A methionine on a surface loop, next to a histidine and near two cysteines, marks this site on the ferredoxin subunit of nitrite reductase and ring-hydroxylating dioxygenase from Methanosarcinaceae.

Target sequence: MSAWIVAMEDKLAEEKMNVITVEGKKILLIRKEGTVYAIDNKCPHMGCPLKGGILEGYVLKCSCHNWGFDIRTGMNAKTGAYVDKPDSKVSTYQTKISDGNISVML

Starting nanobody (VHH): QVQLQESGGGLVQAGGSLRLSCTTSGFTSSIKVLSWFRQAPGEEREFVGAIRSRDGITDYADSVKGRFTISRDNAKNTFYLQMNSLKTEDTAVYYCAAYVDDPDDDGNRKKYWGQGTQVTVSS

The two are predicted to dock like this:
């Protein structure tokens, strides 16, 4: 069963990122063009966190080896040190803003 | 306090071998990933390869795959880059970079760079 979980106050500025822990999972929140996107905070390449990466358009490049991910879909943009591997994408989560908070659906 | 020190660079003929070392000291948290990068004059710093400390899994840039190998000696706090079958295109300053969890920024890592060591491959 899916449920909305309050992640943080609605104070995430444009192109800023924040990591939240929801049910033991680290999720990265990113605001881009007014929308808050939510993805796993773990690059599948070497396990580096995606927080602190460089956001170029909708592609977030991991700071360790520049694997890039489209924050809307979680799909690998095949950038940087990319090598074709299984499980090369990141999970995404729905978000909403209500009652002054950003919430995520797990 | 935190230090990464590269050594082992020098002049070598094409087809030759060199082993670079990256000696680490002063870290209060374990290094999660150790990477090698290189930079030729007038070019961007480029990825060479990485080793993940937890399980020893490695990855390499296509340009060096099969010729370069990363290894680790935990007793000496040292990581190695073994470079075989060197080409003139491998001429660059080589840097190691270490990634540790950031205790002051939850969900992020700090990156530390060495000073670099010159590798020159002559024909």
């Amino acid at each position: 069963m899916s449920a909305w979980i309050v992640a943080m106050e609605d104070k995430l500025a444009e192109e800023k990122m924040n990591v939240i822990t929801v049910e033991g999972k680290k999720i990265l929140l990113i605001r881009k063009e007014g929308t808050v996107y939510a993805i796993d905070n773990k690059c599948p390449h070497m396990g580096c966190p995606l927080k602190g990466g460089i956001l170029e358009g909708y592609v977030l490049k991991c700071s360790c080896h520049n694997w890039g991910f489209d924050i809307r879909t979680g799909m690998n943009a095949k950038t940087g040190a990319y090598v074709d591997k299984p499980d090369s994408k990141v999970s995404t989560y729905q978000t909403k803003i209500s009652d002054g908070n950003i919430s995520v659906m797990l | 306090q935190v230090q990464l020190q590269e050594s082992g660079g020098g002049l070598v003929q094409a087809g030759g071998s060199l082993r670079l070392s990256c000696t680490t000291s002063g870290f209060t948290s374990s290094i999660k990933v150790l990477s090698w990068f290189r930079q030729a004059p007038g070019e961007e710093r480029e990825f060479v390869g990485a080793i993940r400390s937890r399980d020893g899994i490695t990855d390499y840039a296509d340009s060096v795959k099969g010729r370069f190998t990363i290894s680790r000696d935990n007793a000496k706090n040292t990581f190695y880059l073994q470079m075989n079958s060197l080409k003139t295109e491998d001429t660059a300053v080589y840097y190691c970079a270490a990634y540790v969890d950031d205790p002051d920024d939850d969900g992020n890592r700090k990156k530390y760079w060495g000073q670099g060591t010159q590798v020159t491959v002559s024909s």

All structures and binding effects here are computed predictions, and none is an experimental measurement. Numbering is sequential along each chain and follows no antibody scheme.

At the start, the binder's Val33, Ala50 and Arg52 gather around target Met46, while its Ser35 and Asp59 hydrogen-bond to target His65 and His45, respectively. CDR3 adds salt bridges to target Lys26 and Lys51. Each candidate is made from the best design so far, the incumbent, and compared with it.

What consequence do Val33Ile and Ile57Tyr have for binding?

Prediction: Binding becomes stronger. In CDR1, Ile33 keeps valine's contact with target Met46 and also reaches target His65. In CDR2, Tyr57 rests against Met46, which isoleucine only grazed. Fuller packing around the methionine is a plausible reason, though neither mutation is tested alone. Both are carried forward.

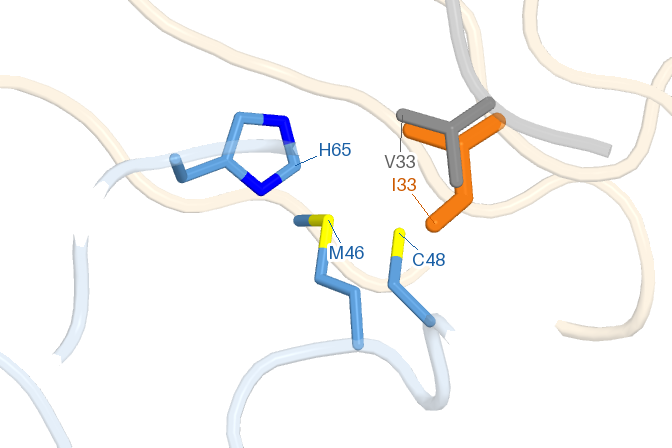
Val33Ile beside target Met46, Cys48 and His65, with the old side chain gray, the new one orange and target residues blue. Here and below, any dashes link polar atoms that lie close in one sampled model; some don't hold up in repeat predictions, and the text doesn't count them.

Where does the Tyr99His candidate land relative to the incumbent?

Prediction: About on par. In CDR3, histidine still lies against target Cys64 but loses tyrosine's hydrogen bond to its backbone. Binder Arg52 gains a hydrogen bond to the backbone of target Met46, which may compensate. The incumbent stays.

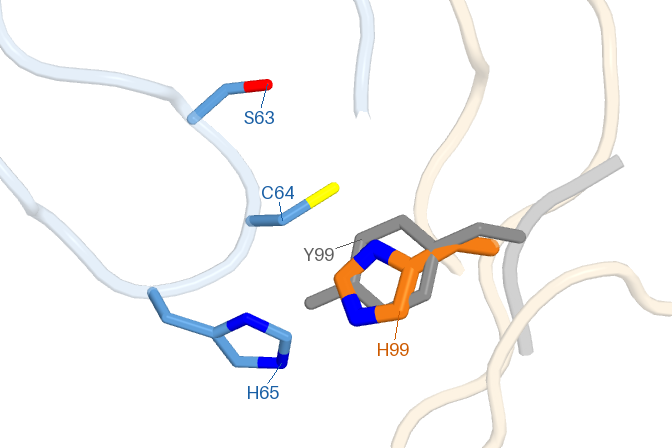
Tyr99His with target Ser63, Cys64 and His65.

Which label fits Asp106Phe with Lys111Gln: beneficial, detrimental or neutral?

Prediction: Strongly detrimental. In the incumbent's CDR3, Asp106 forms a salt bridge with target Lys26, and Lys111 hydrogen-bonds to the backbone of target Ser63. Phenylalanine cannot supply the charge, which may matter, but the candidate cannot be placed reliably on the target, so its contacts are unknown. Neither mutation is kept.

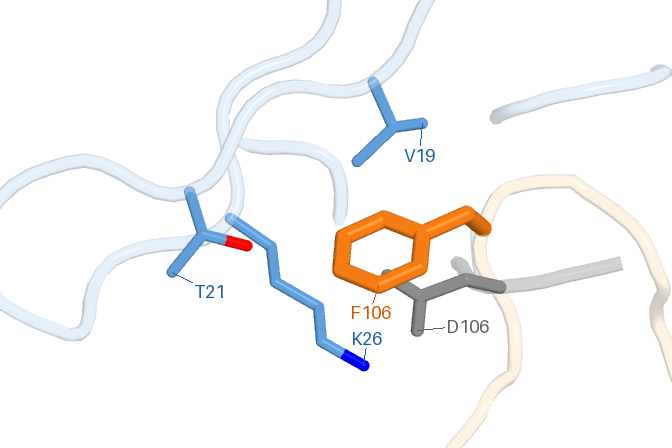
Asp106Phe near target Val19, Thr21 and Lys26.

Is Ser35Leu favourable or unfavourable for binding?

Prediction: Very unfavourable. Ser35 in CDR1 hydrogen-bonds to target His65, whereas the leucine candidate yields no dependable complex. Leucine is larger and has no hydroxyl, so it probably removes the bond and may crowd the histidine. Serine stays.

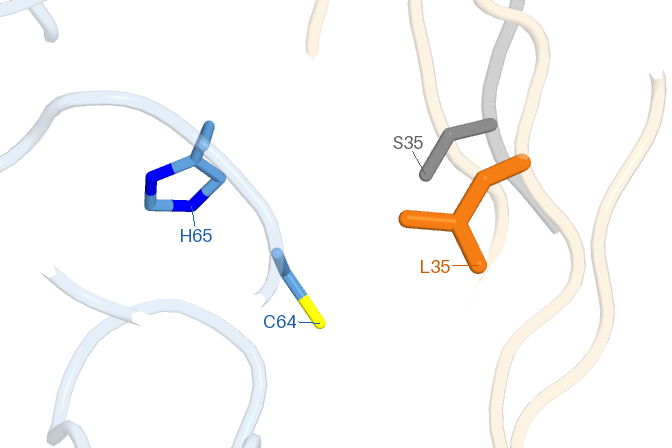
Ser35Leu beside target Cys64 and His65.

Does the Ala50Ile candidate show enhanced affinity over the incumbent?

Prediction: No, greatly diminished. Ala50 in CDR2 sets its methyl group against target Met46. With isoleucine, the binder's position is uncertain; a likely explanation is too little room for a larger side chain. Alanine stays.

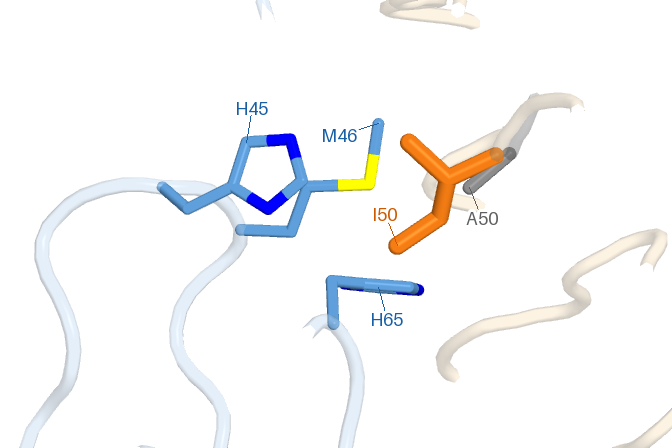
Ala50Ile laid onto the earlier design's pose, with target His45, Met46 and His65.

What happens to binding with Ile33Phe and Asp106Phe?

Prediction: It becomes much weaker. The mutations replace CDR1's contact with target Met46 and His65 and CDR3's charged partner for target Lys26, and no trustworthy arrangement emerges. Asp106Phe has now appeared in two poor candidates, which casts suspicion on it without isolating it. Both mutations are dropped.

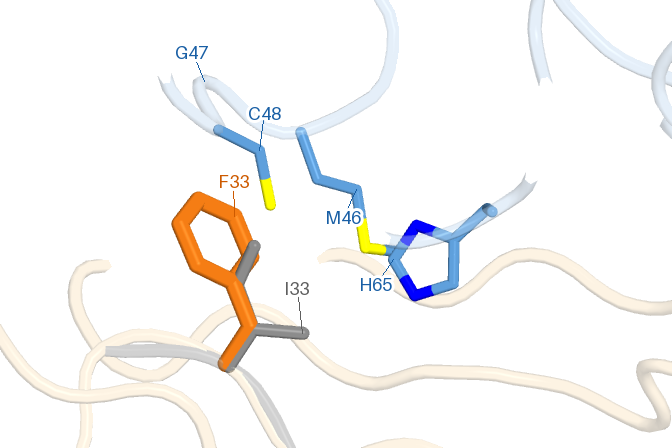
Ile33Phe laid onto the earlier design's pose, with target Met46, Gly47, Cys48 and His65.

Where does Arg109Trp land relative to the incumbent?

Prediction: Far above it. Arginine at this CDR3 position meets target Pro49, while tryptophan covers target Cys48 and Cys64 as well. Binder Asp106 also gains a backbone hydrogen bond to target Lys51. The broad indole ring probably suits the largely nonpolar proline and cysteine surface better than a flexible, charged chain does. This candidate becomes the incumbent.

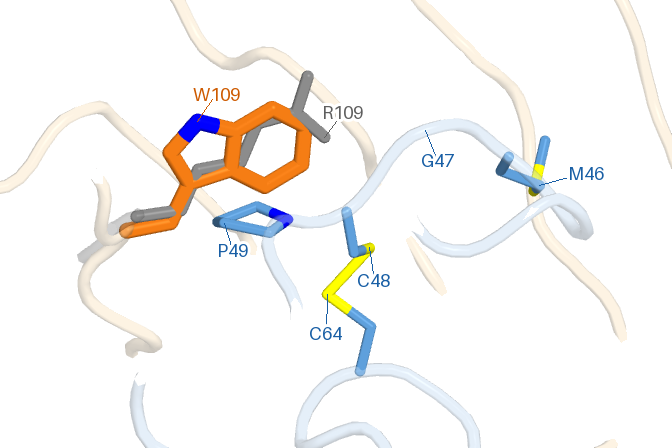
Arg109Trp with target Cys48, Pro49, Cys64 and their neighbours.

Are Ala50Met and Asp105Gln together beneficial, detrimental or neutral?

Prediction: Highly detrimental. Methionine lengthens the small CDR2 residue facing target Met46, and glutamine removes the CDR3 charge that pairs with target Lys51. Crowding, the lost charge or both could be responsible, but the modelled complex is too uncertain to tell. The incumbent stands.

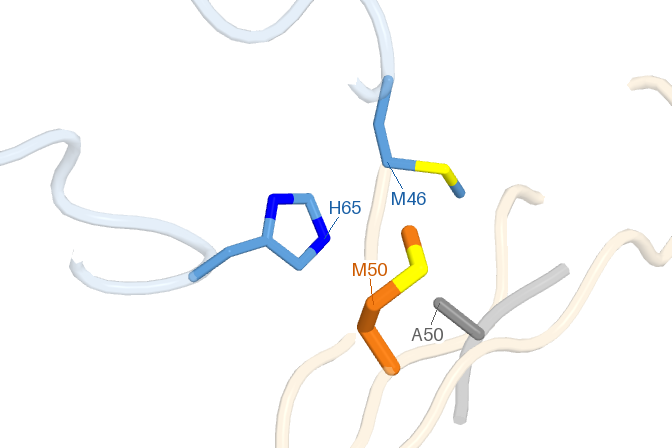
Ala50Met near target Met46 and His65.

Is the pair Gly107His and Trp109Lys favourable or unfavourable for binding?

Prediction: Sharply unfavourable. In CDR3, Gly107 makes a backbone hydrogen bond to target Asn41, and Trp109 covers the target's proline and cysteine patch. The candidate has no reliable placement. Histidine may disturb a backbone shape that glycine allows, and lysine lacks tryptophan's flat face. Neither is adopted.

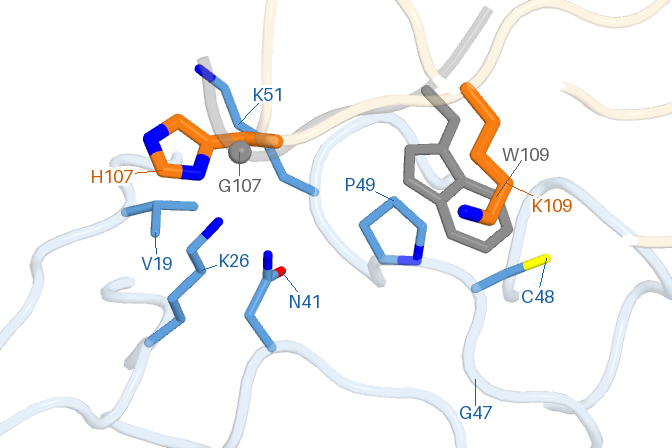
Trp109Lys and Gly107His with target residues including Asn41, Cys48, Pro49 and Lys51.

Does the candidate with Lys32Arg and Tyr99His show enhanced affinity over the incumbent?

Prediction: Yes, enhanced. Neither lysine nor arginine at CDR1 position 32 touches the target consistently. His99 keeps the contact with target Cys64 without tyrosine's hydrogen bond, and binder Asp106 loses its backbone bond to target Lys51. These contacts do not explain the gain. Tyr99His alone looked neutral, but that was before Trp109 arrived, so the credit cannot be assigned. Both mutations are carried forward.

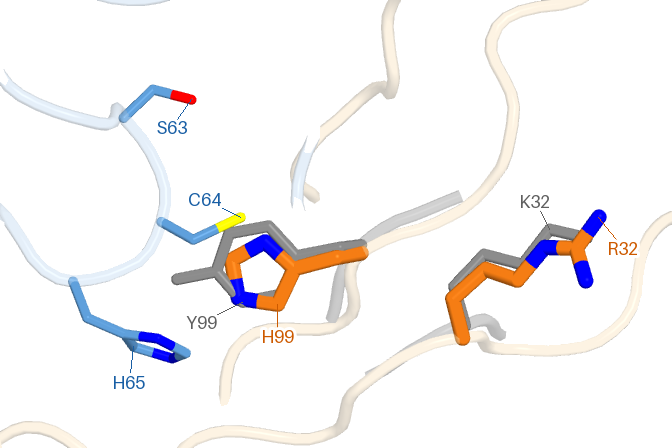
Tyr99His and Lys32Arg with target Ser63, Cys64 and His65.

What consequence do Ser35Tyr and Lys111Leu have for binding?

Prediction: Binding becomes far weaker. In CDR1, Tyr35 only brushes target Cys48, Cys64 and His65, without serine's hydrogen bond, and binder Ile33 loses touch with His65. In CDR3, Leu111 offers no lasting contact in place of the bond to target Ser63. Binder Arg54 also approaches the like-charged target Lys42. These costs appear to outweigh a restored backbone bond from binder Asp106 to target Lys51. The incumbent stays.

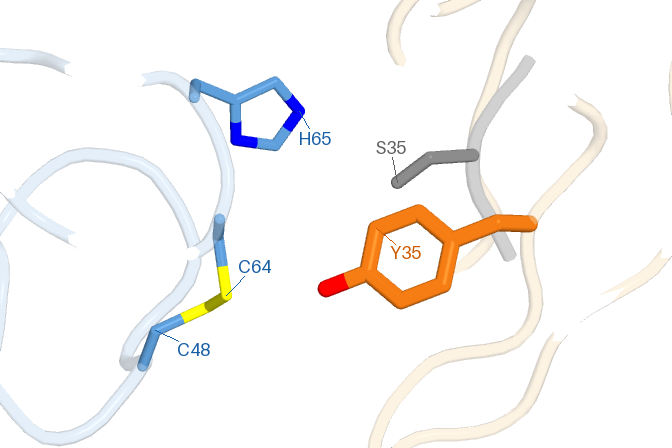
Ser35Tyr beside target Cys48, Cys64 and His65.

Where does the candidate with Ile33Thr and Ala50Tyr land relative to the incumbent?

Prediction: Far below it. Both original residues, in CDR1 and CDR2, touch target Met46, and Ile33 also meets target His65. Where their replacements sit is unclear. Threonine offers less nonpolar surface, and tyrosine may overfill alanine's space. Both are discarded.

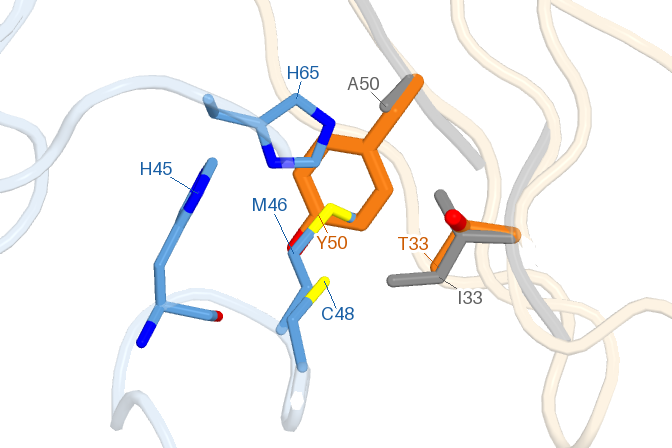
Ala50Tyr and Ile33Thr laid onto the earlier design's pose, with target His45, Met46, Cys48 and His65.

Which label fits Ser35Thr with Arg52Ile: beneficial, detrimental or neutral?

Prediction: Detrimental, by a wide margin. The binder sits differently on the target. Thr35 in CDR1 retains a hydroxyl but loses the bond to target His65 and finds no regular partner. Ile52 in CDR2 meets target Lys51, whereas arginine lay against target Met46. Either mutation could drive the shift, and neither is kept.

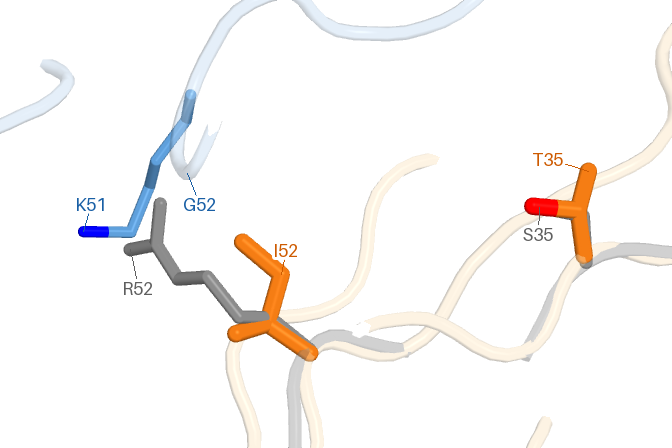
Arg52Ile and Ser35Thr, with the old binder laid onto the new pose, near target Lys51 and Gly52.

Are Ile33Tyr and Ala50Val together favourable or unfavourable for binding?

Prediction: Strongly unfavourable. Both enlarge binder side chains that already touch target Met46, one from CDR1 and one from CDR2. Overcrowding is a reasonable inference, although no convincing complex is available to show it. The incumbent holds.

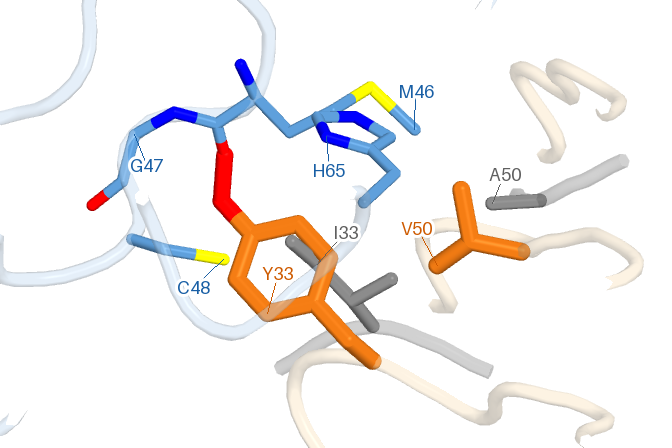
Ile33Tyr and Ala50Val with target Met46, Gly47, Cys48 and His65.

Does Ala50Val alone give enhanced affinity over the incumbent?

Prediction: No, much diminished. Valine keeps the contact with target Met46 and adds target His65, which binder Phe37 now touches too. Binder Asp106 regains its backbone bond to target Lys51. However, binder Ile33 leaves Met46 and His65 for target Cys64, and binder Arg52 also loses Met46. Even modest added bulk seems to disrupt the packing around the methionine, despite the new contacts. Alanine stays.

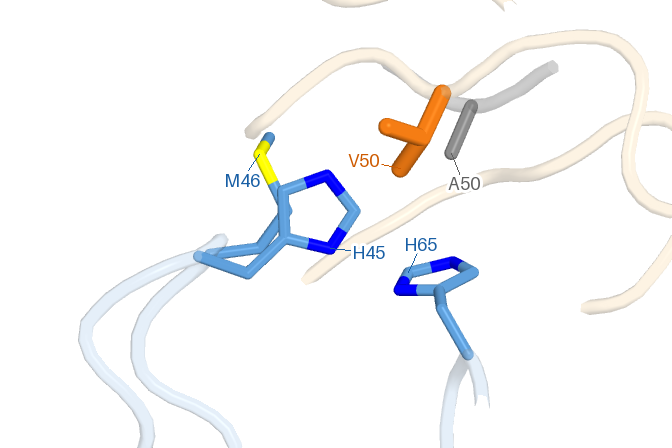
Ala50Val beside target His45, Met46 and His65.

What happens to binding with Arg52Tyr and Trp109Met?

Prediction: It becomes much weaker. Tyrosine puts a rigid ring where CDR2's flexible arginine lay along target Met46, and methionine removes the CDR3 ring covering target Cys48, Pro49 and Cys64. Either could contribute, but the candidate's contacts cannot be established. Neither is retained.

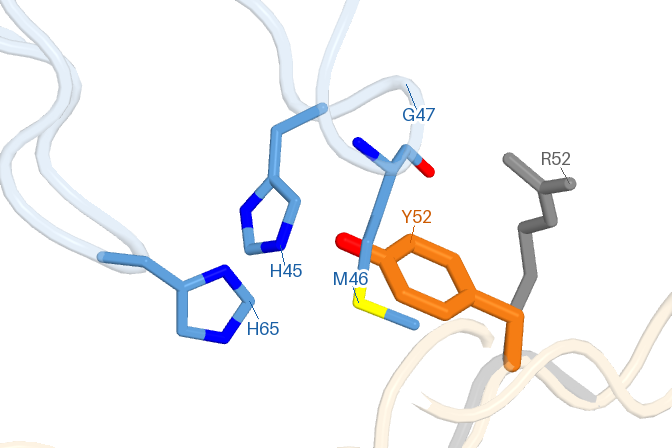
Arg52Tyr laid onto the earlier design's pose, with target His45, Met46, Gly47 and His65.

The best design overall carries Lys32Arg, Val33Ile, Ile57Tyr, Tyr99His and Arg109Trp. It is predicted to bind far better than the starting nanobody, with moderate confidence in its modelled interface.

Final sequence: QVQLQESGGGLVQAGGSLRLSCTTSGFTSSIRILSWFRQAPGEEREFVGAIRSRDGYTDYADSVKGRFTISRDNAKNTFYLQMNSLKTEDTAVYYCAAHVDDPDDDGNWKKYWGQGTQVTVSS

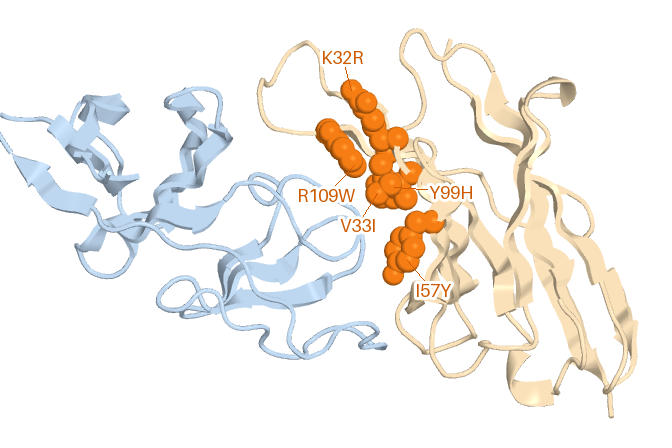
The whole final complex, with the target pale blue, the binder pale orange and side chains that differ from the start as orange spheres.

The predictions favour a binder that closely surrounds target Met46 with an aliphatic Ile33, a tiny Ala50, a long Arg52 and an aromatic Tyr57. They also favour a broad aromatic face over target Cys48, Pro49 and Cys64, where binder Trp109 gives the clearest gain from a single mutation. Target His65 appears best served by the binder's small, hydrogen-bonding Ser35, while binder position 99 accepts tyrosine or histidine.

The favoured design also keeps acidic Asp105 and Asp106 opposite target Lys51 and Lys26, Gly107 by target Asn41, and Lys111 by target Ser63, although these are only ever changed alongside another mutation. Binder Phe47, Asp59 and Asn108 contact the target but remain untested. The predictions argue most directly against enlarging binder position 50 or putting bulk at 35 and, less certainly, against aromatic rings at 33, removing those CDR3 charges or giving up Trp109.